User: The target is CutR, a bacterial microcompartment shell protein: MIEELGKIDRIIQESVPGKQITLAHVIAAPIEAVYECLGVDHEGAIGVVSLTPNETAIIAADIAGKAANIDICFVDRFTGSVMFSGDIQSVETSLEDILEYFKNSLGFSTVPLTKS
The starting design is a 66-residue minibinder: SNEENEKIIAALEQIAQTLRELIEEEERELAEAPDDERKRRRLRHAIRALRSMLARIEYMIARRRQ
Where do they meet?

Expert: The binder's two helices lie across the target's strands and a neighbouring helix. The first binder helix covers target residues including His25, Ile27, Ala33 and Ile46, while the second runs from the target's Pro17 and Thr22 to its Val48 and Phe74. All structures and outcomes here are computed, not measured. Each design adds binder mutations to the running best and is compared with it.

User: Binder Arg56 rests against target Phe74, and binder Arg64 has no steady partner. Would you keep the R56F/R64K variant or drop it?

Expert: Keep it; predicted binding improves, making it the running best. Phe56 still meets target Phe74, and Lys64 forms a salt bridge with target Glu36. Either the aromatic pairing or the charge pairing could account for the gain.

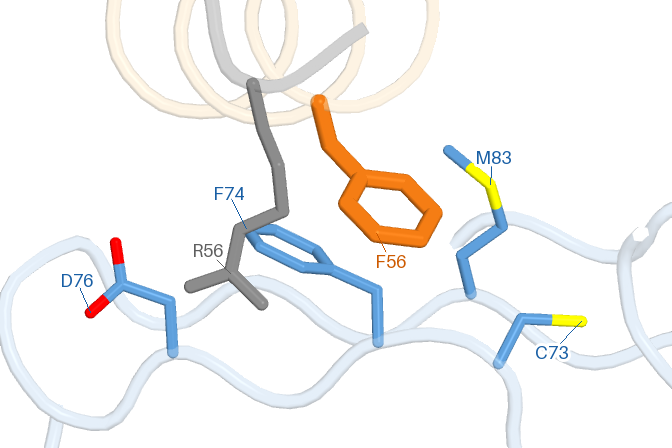
R56F near target Cys73, Phe74, Asp76 and Met83, with the old side chain gray, the new one orange and target residues blue. Dashes in these pictures mark polar contacts in a single prediction; the discussion ignores those that don't recur across predictions.

User: Binder Met53 nestles among target Val48, Phe74, Ser81 and Met83. Binder Phe56 shares Phe74, while Arg63 has no stable contact. Categorise M53V/F56M/R63H: affinity-enhancing, affinity-reducing or affinity-neutral.

Expert: Strongly affinity-reducing in the prediction, with no reliable bound arrangement. Valine may be too short to fill methionine's space, but the three effects cannot be separated.

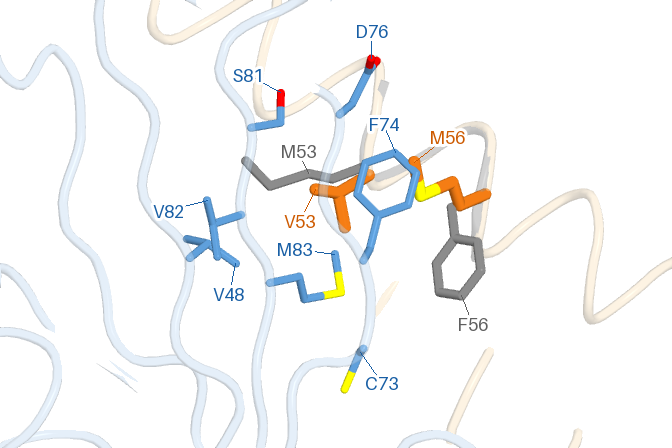
M53V and F56M overlaid on the earlier pose, near target Val48, Phe74, Ser81 and Met83.

User: Binder Ala11 touches target Pro30 and Ala33, and binder Ala46 touches target Thr22. Up, down or flat: binding after A11I/A46T?

Expert: Down, as modelled. Ile11 holds no steady contact. Thr46 hydrogen-bonds to target Thr22 and touches Leu23, but binder His45 trades its hydrogen bond to Thr22 for one to target Ser50, and binder Arg42 leaves target Val111. Threonine may disturb its neighbours, though A11I could also contribute.

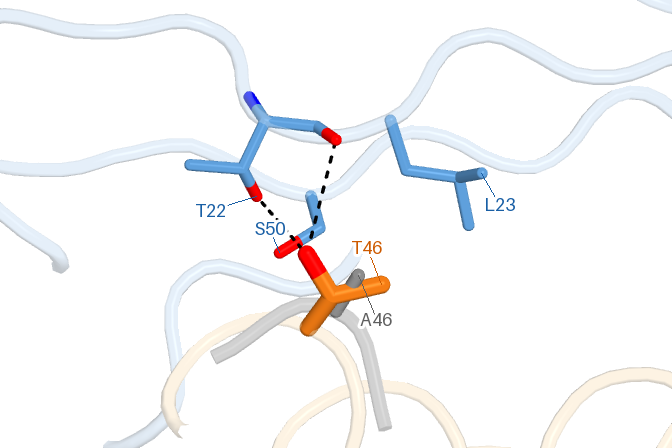
A46T beside target Thr22, Leu23 and Ser50.

User: Binder Lys7 grazes target Glu32, while binder Ala11 and Phe56 still meet target Pro30, Ala33 and Phe74. What would you anticipate from K7Y/A11I/F56Y?

Expert: A large decline in predicted binding. The binder cannot be placed with confidence, so contacts offer no explanation. A11I appears in both this decline and the previous one, but never alone.

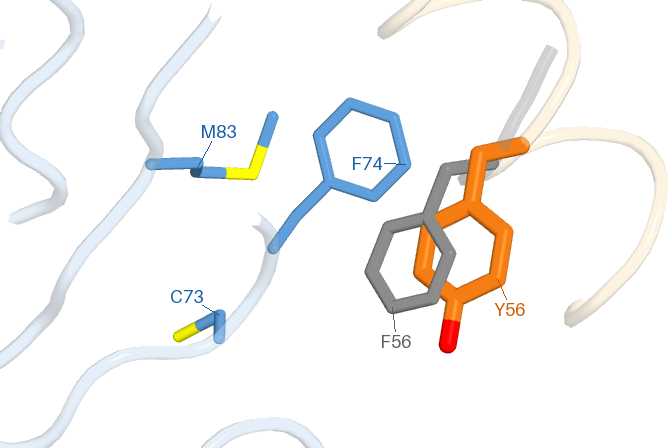
F56Y overlaid on the earlier pose, near target Cys73, Phe74 and Met83.

User: Binder Ala46 sits against target Thr22. Does A46L alone reduce binding?

Expert: Yes, it reduces predicted binding. Leu46 contacts target Leu23 instead, binder His45 loses its hold on target Thr22, and binder Arg42 again leaves target Val111. The threonine design showed similar losses, suggesting that a larger side chain here displaces its neighbours.

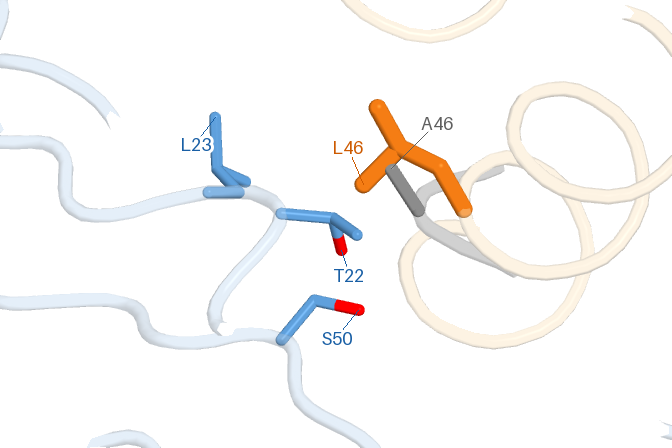
A46L beside target Thr22, Leu23 and Ser50.

User: Binder His45 hydrogen-bonds to target Thr22 and Asn54 and the backbones of Leu51 and Thr79. Binder Lys7 only brushes target Glu32. Keep K7L/H45N or drop it?

Expert: Drop it; computed binding suffers badly, and no dependable pose emerges. Asparagine probably cannot span the partners that histidine's ring reaches, although K7L is not excluded as a cause.

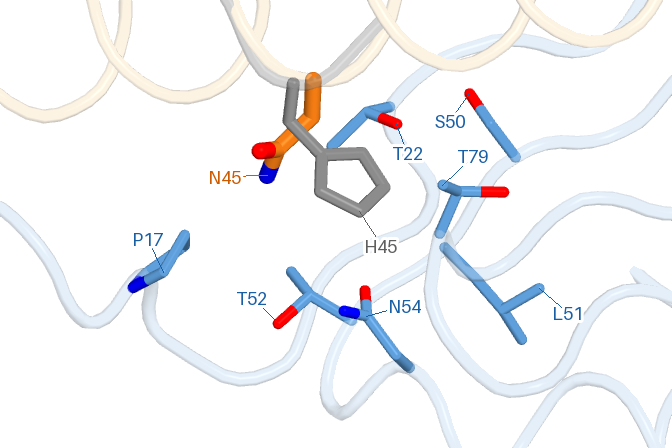
H45N overlaid on the earlier pose, among target Thr22, Leu51, Asn54 and Thr79.

User: Binder Ile15 contacts target Ala29, Ala33 and Ile46, and binder His45 holds that same polar network. How would you categorise I15Y/H45Y?

Expert: Predicted to be sharply affinity-reducing, with the binder's placement uncertain. Tyrosine could crowd the compact patch around position 15, break the hydrogen bonds at 45, or both.

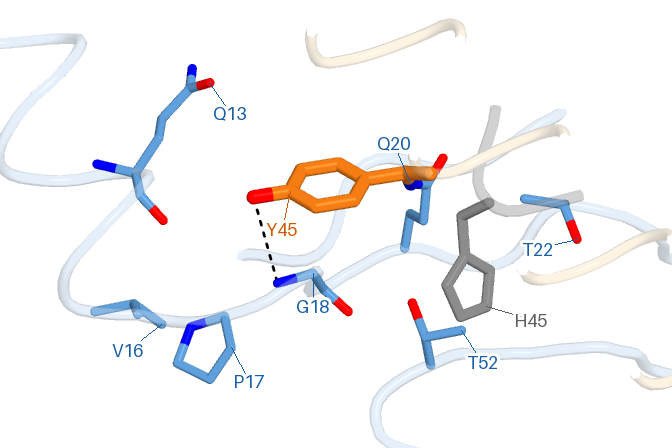
H45Y with target Pro17, Gln20, Thr22 and Thr52.

User: Binder Gln14 leans on target Pro30. Is binding up, down or flat after Q14Y?

Expert: Up in the prediction, so this becomes the running best. Tyr14 lies against target Ala29, where its broad ring plausibly covers nonpolar surface better than a flexible, polar glutamine.

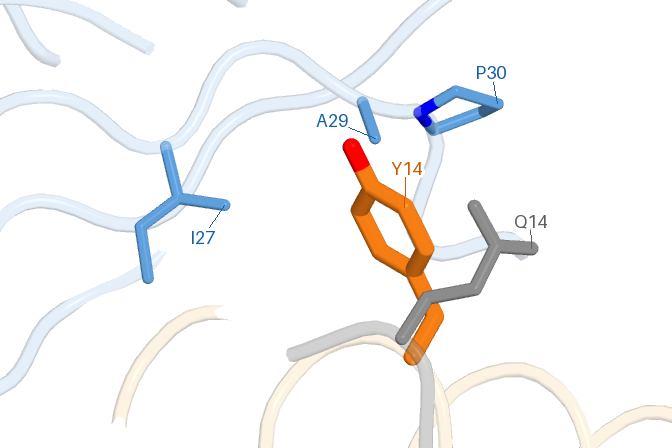
Q14Y beside target Ile27, Ala29 and Pro30.

User: Binder Leu22 touches target His25, binder Ala46 touches target Thr22, and binder Glu37 has no regular partner. What outcome would you anticipate for L22S/E37D/A46L?

Expert: A steep decline in modelled binding, without a trustworthy pose. A46L was already unfavourable alone, and shrinking Leu22 to serine may remove useful packing as well.

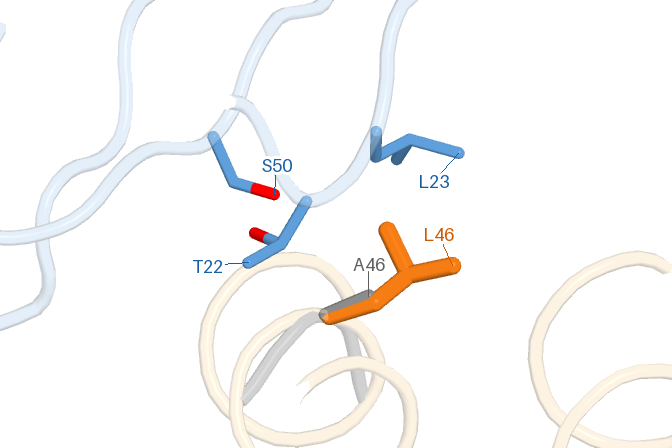
A46L overlaid on the earlier pose, near target Thr22, Leu23 and Ser50.

User: Binder Lys7 now lacks a steady contact, while binder Leu50 presses against target Leu23. Does K7E/L50A reduce binding?

Expert: Yes, predicted binding falls greatly, and no convincing complex forms. Losing the hydrophobic contact between the leucines is a plausible cause, though this design cannot separate it from the charge reversal.

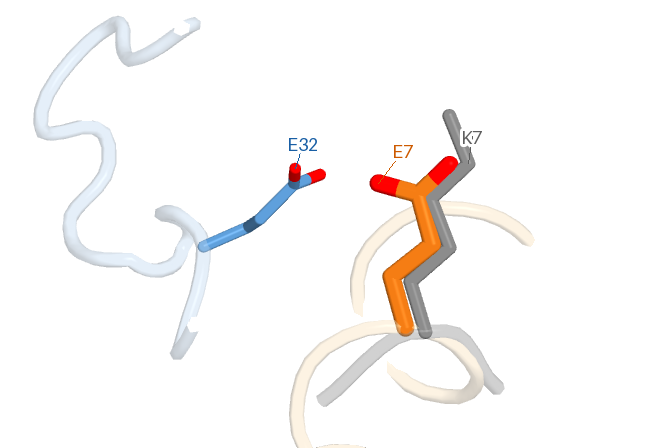
K7E overlaid on the earlier pose, near target Glu32.

User: Binder Met53 occupies the pocket of target Val48, Phe74, Ser81 and Met83. Would you keep M53L or drop it?

Expert: Drop it; binding is expected to suffer severely, and the pose becomes unreliable. Leucine is also hydrophobic, so shape probably matters: methionine's unbranched, flexible chain may reach where a branched one cannot.

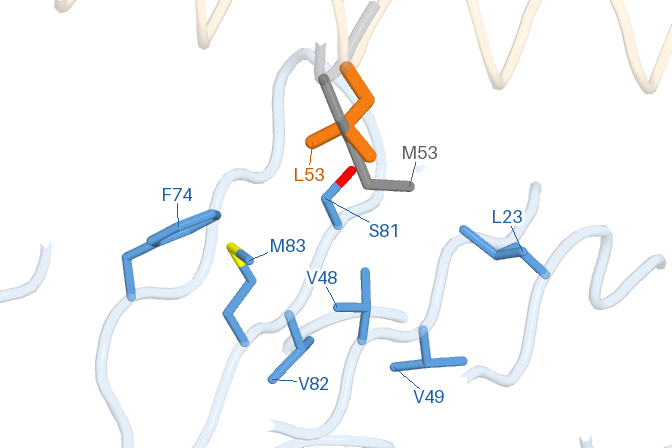
M53L among target Val48, Phe74, Ser81 and Met83.

User: Binder Arg41 skims target Glu14 and Pro17, and binder Lys7 and Ala55 make no lasting contact. Categorise K7E/R41V/A55G.

Expert: Affinity-enhancing, as computed, and the new running best. Val41 settles against target Pro17, while Glu7 and Gly55 have no steady partners. A compact nonpolar group suits proline's ring, which may explain the gain, though R41V is not isolated. Since K7E is tolerated here, L50A looks the likelier cause of the earlier loss.

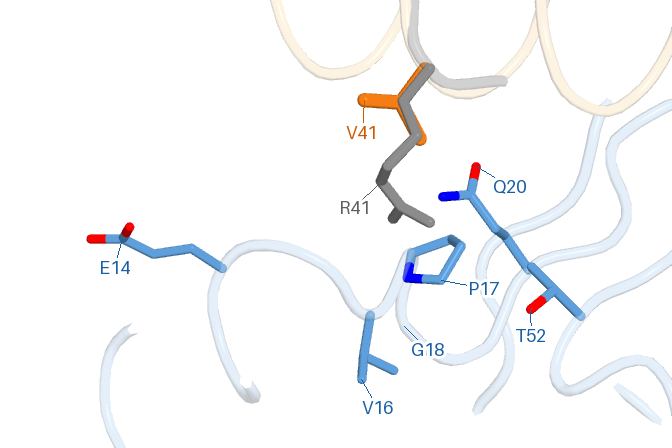
R41V near target Glu14, Val16, Pro17 and Gln20.

User: Binder Glu26, Glu29 and Met60 have no consistent target contacts. Up, down or flat after E26N/E29L/M60K?

Expert: Flat, by prediction, so the running best stands. The replacements do not engage the target either, which probably explains the tolerance.

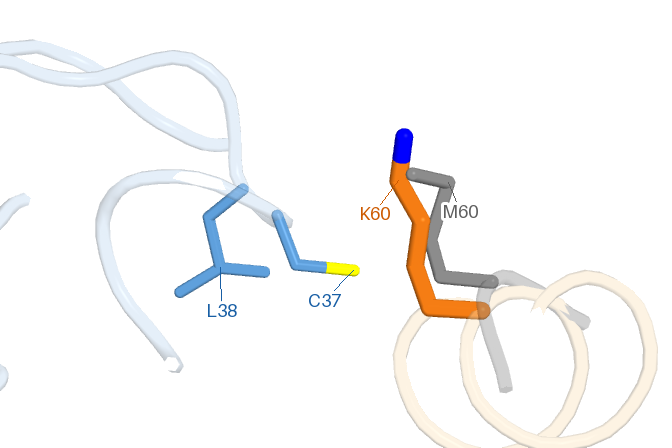
M60K with target Cys37 and Leu38.

User: Binder Thr18 lies on target Ile27. What would you anticipate from T18V?

Expert: Essentially no change in predicted binding, and it is not carried forward. Val18 keeps that contact. The two side chains have similar shapes, so threonine's hydroxyl appears dispensable.

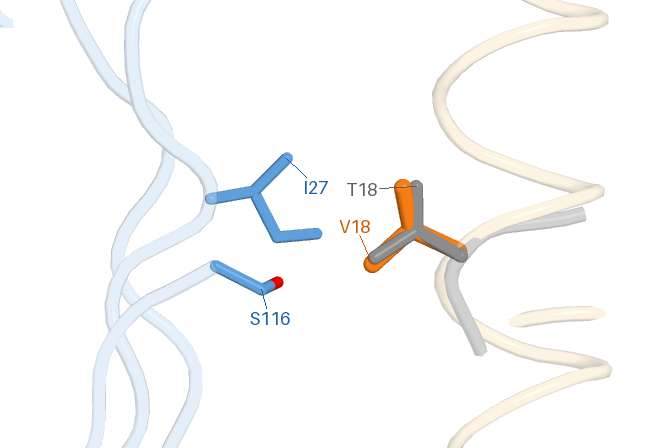
T18V beside target Ile27 and Ser116.

User: Binder Arg38 makes glancing contact with target Gln20 and Ser109. Does R38K reduce binding?

Expert: No, modelled binding holds, and the running best stays. Lys38 just reaches target Gln20, and binder Ala11 picks up target Val34. Exchanging positive side chains at the margin seems to matter little.

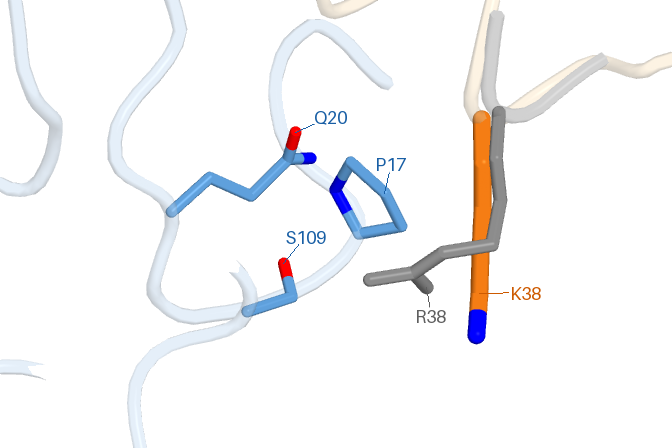
R38K near target Pro17, Gln20 and Ser109.

User: Binder Ala11 now touches target Ile31, and binder Ala49 has a backbone hydrogen bond to target Ser81. Keep or drop A11Y/A49H?

Expert: Drop it; predicted binding is far weaker, with no credible placement. Both alanines lie close to the target, so a ring at either position might hold the surfaces apart.

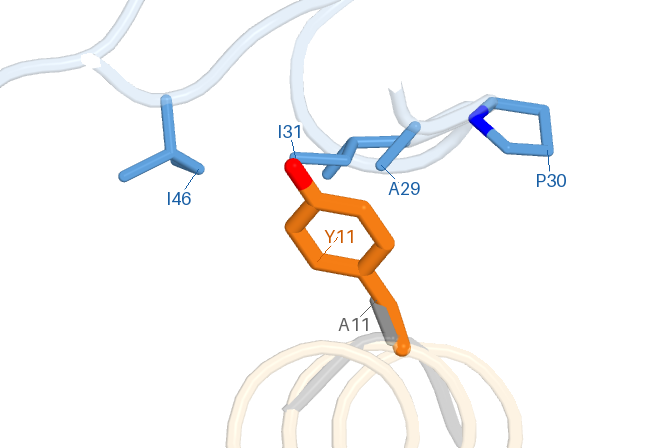
A11Y overlaid on the earlier pose, near target Ala29, Pro30, Ile31 and Ile46.

User: Back at binder Arg38, with its light touch on target Gln20 and Ser109, which category fits R38Y?

Expert: Affinity-neutral in the prediction, so it is not adopted. Tyr38 makes hydrogen bonds with target Ser15, Val16 and Gln20, mostly involving backbone atoms, and rests against Val16, Pro17, Gln20 and Ser109. Binder Glu37 gains target Pro17, while binder Phe56 loses target Cys73. That loss might offset the gains, but the contacts do not clearly explain the result.

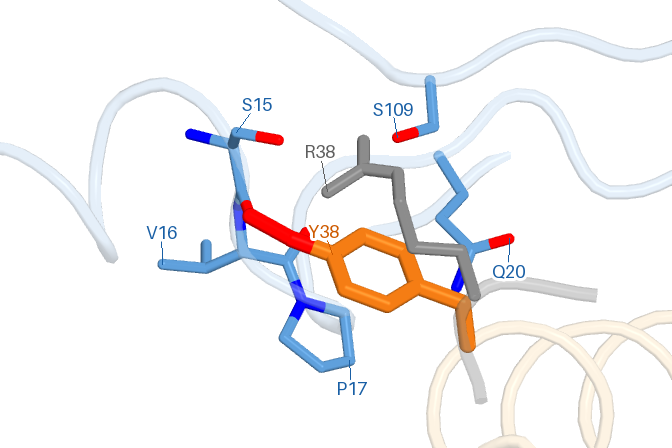
R38Y among target Ser15, Val16, Pro17, Gln20 and Ser109.

User: Binder Met53 still sits among target Val48, Phe74, Ser81 and Met83. Up, down or flat: binding after M53Q?

Expert: Far down, as computed, with no well-defined pose. Glutamine has roughly methionine's length, but burying its polar amide in a largely hydrophobic pocket is probably costly. Together with M53L, this suggests that both shape and nonpolar character matter.

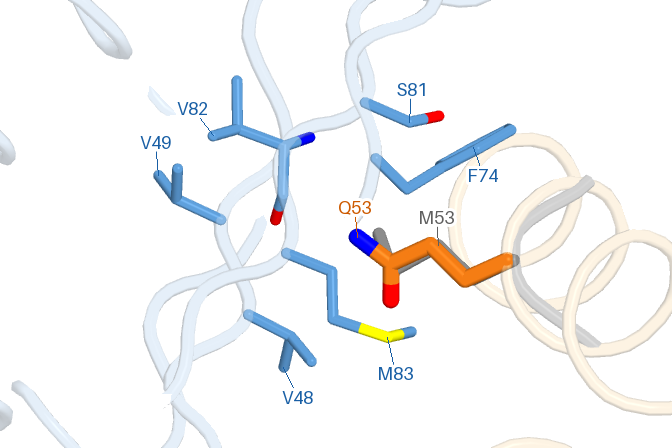
M53Q overlaid on the earlier pose, among target Val48, Phe74, Ser81 and Met83.

User: Which design is best overall?

Expert: The one carrying K7E/Q14Y/R41V/A55G/R56F/R64K, which is predicted to bind far better than the start: SNEENEEIIAALEYIAQTLRELIEEEERELAEAPDDERKRVRLRHAIRALRSMLGFIEYMIARKRQ

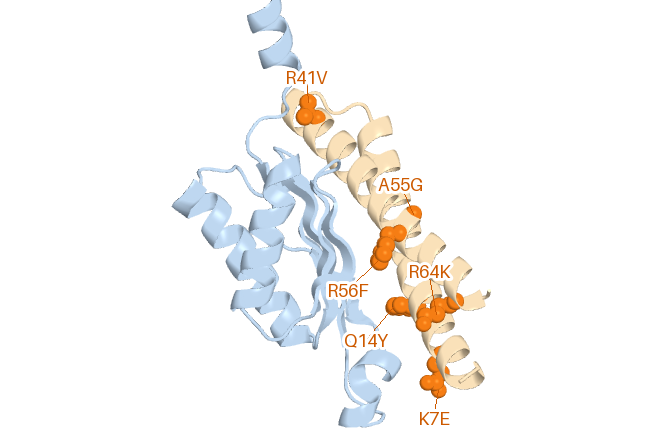
The final complex, with the target pale blue, the binder pale orange and side chains that differ from the start as orange spheres.

User: What does this target want from a binder?

Expert: The predictions favour two anchors on the binder's second helix. Met53 supplies a flexible, unbranched hydrophobic chain for the pocket around target Val48, Phe74 and Met83. His45 supplies a polar ring for the network around target Thr22 and Asn54, although it is only ever changed alongside other residues. Between them, the binder does best with a small Ala46 and probably benefits from a small Ala49 and a hydrophobic Leu50, while its Ser52 hydrogen-bonds to target Asp76 and Thr79.

Around that core, the predictions favour binder Tyr14 against target Ala29, and accept threonine or valine at position 18. The best design also sets binder Ile15, Leu22, Val41 and Phe56 against target Ile46, His25, Pro17 and Phe74, respectively. Val41 and Phe56 arrive with other mutations, so their individual worth is uncertain, as is that of binder Lys64, whose salt bridge is absent from the final model.

The predictions argue against replacing binder Met53, even with leucine, or enlarging Ala46. With less certainty, they also disfavour replacing His45, trimming Leu50, or adding bulk at positions 11 and 49. Extra contacts at the margin, as with binder Tyr38, need not improve predicted binding.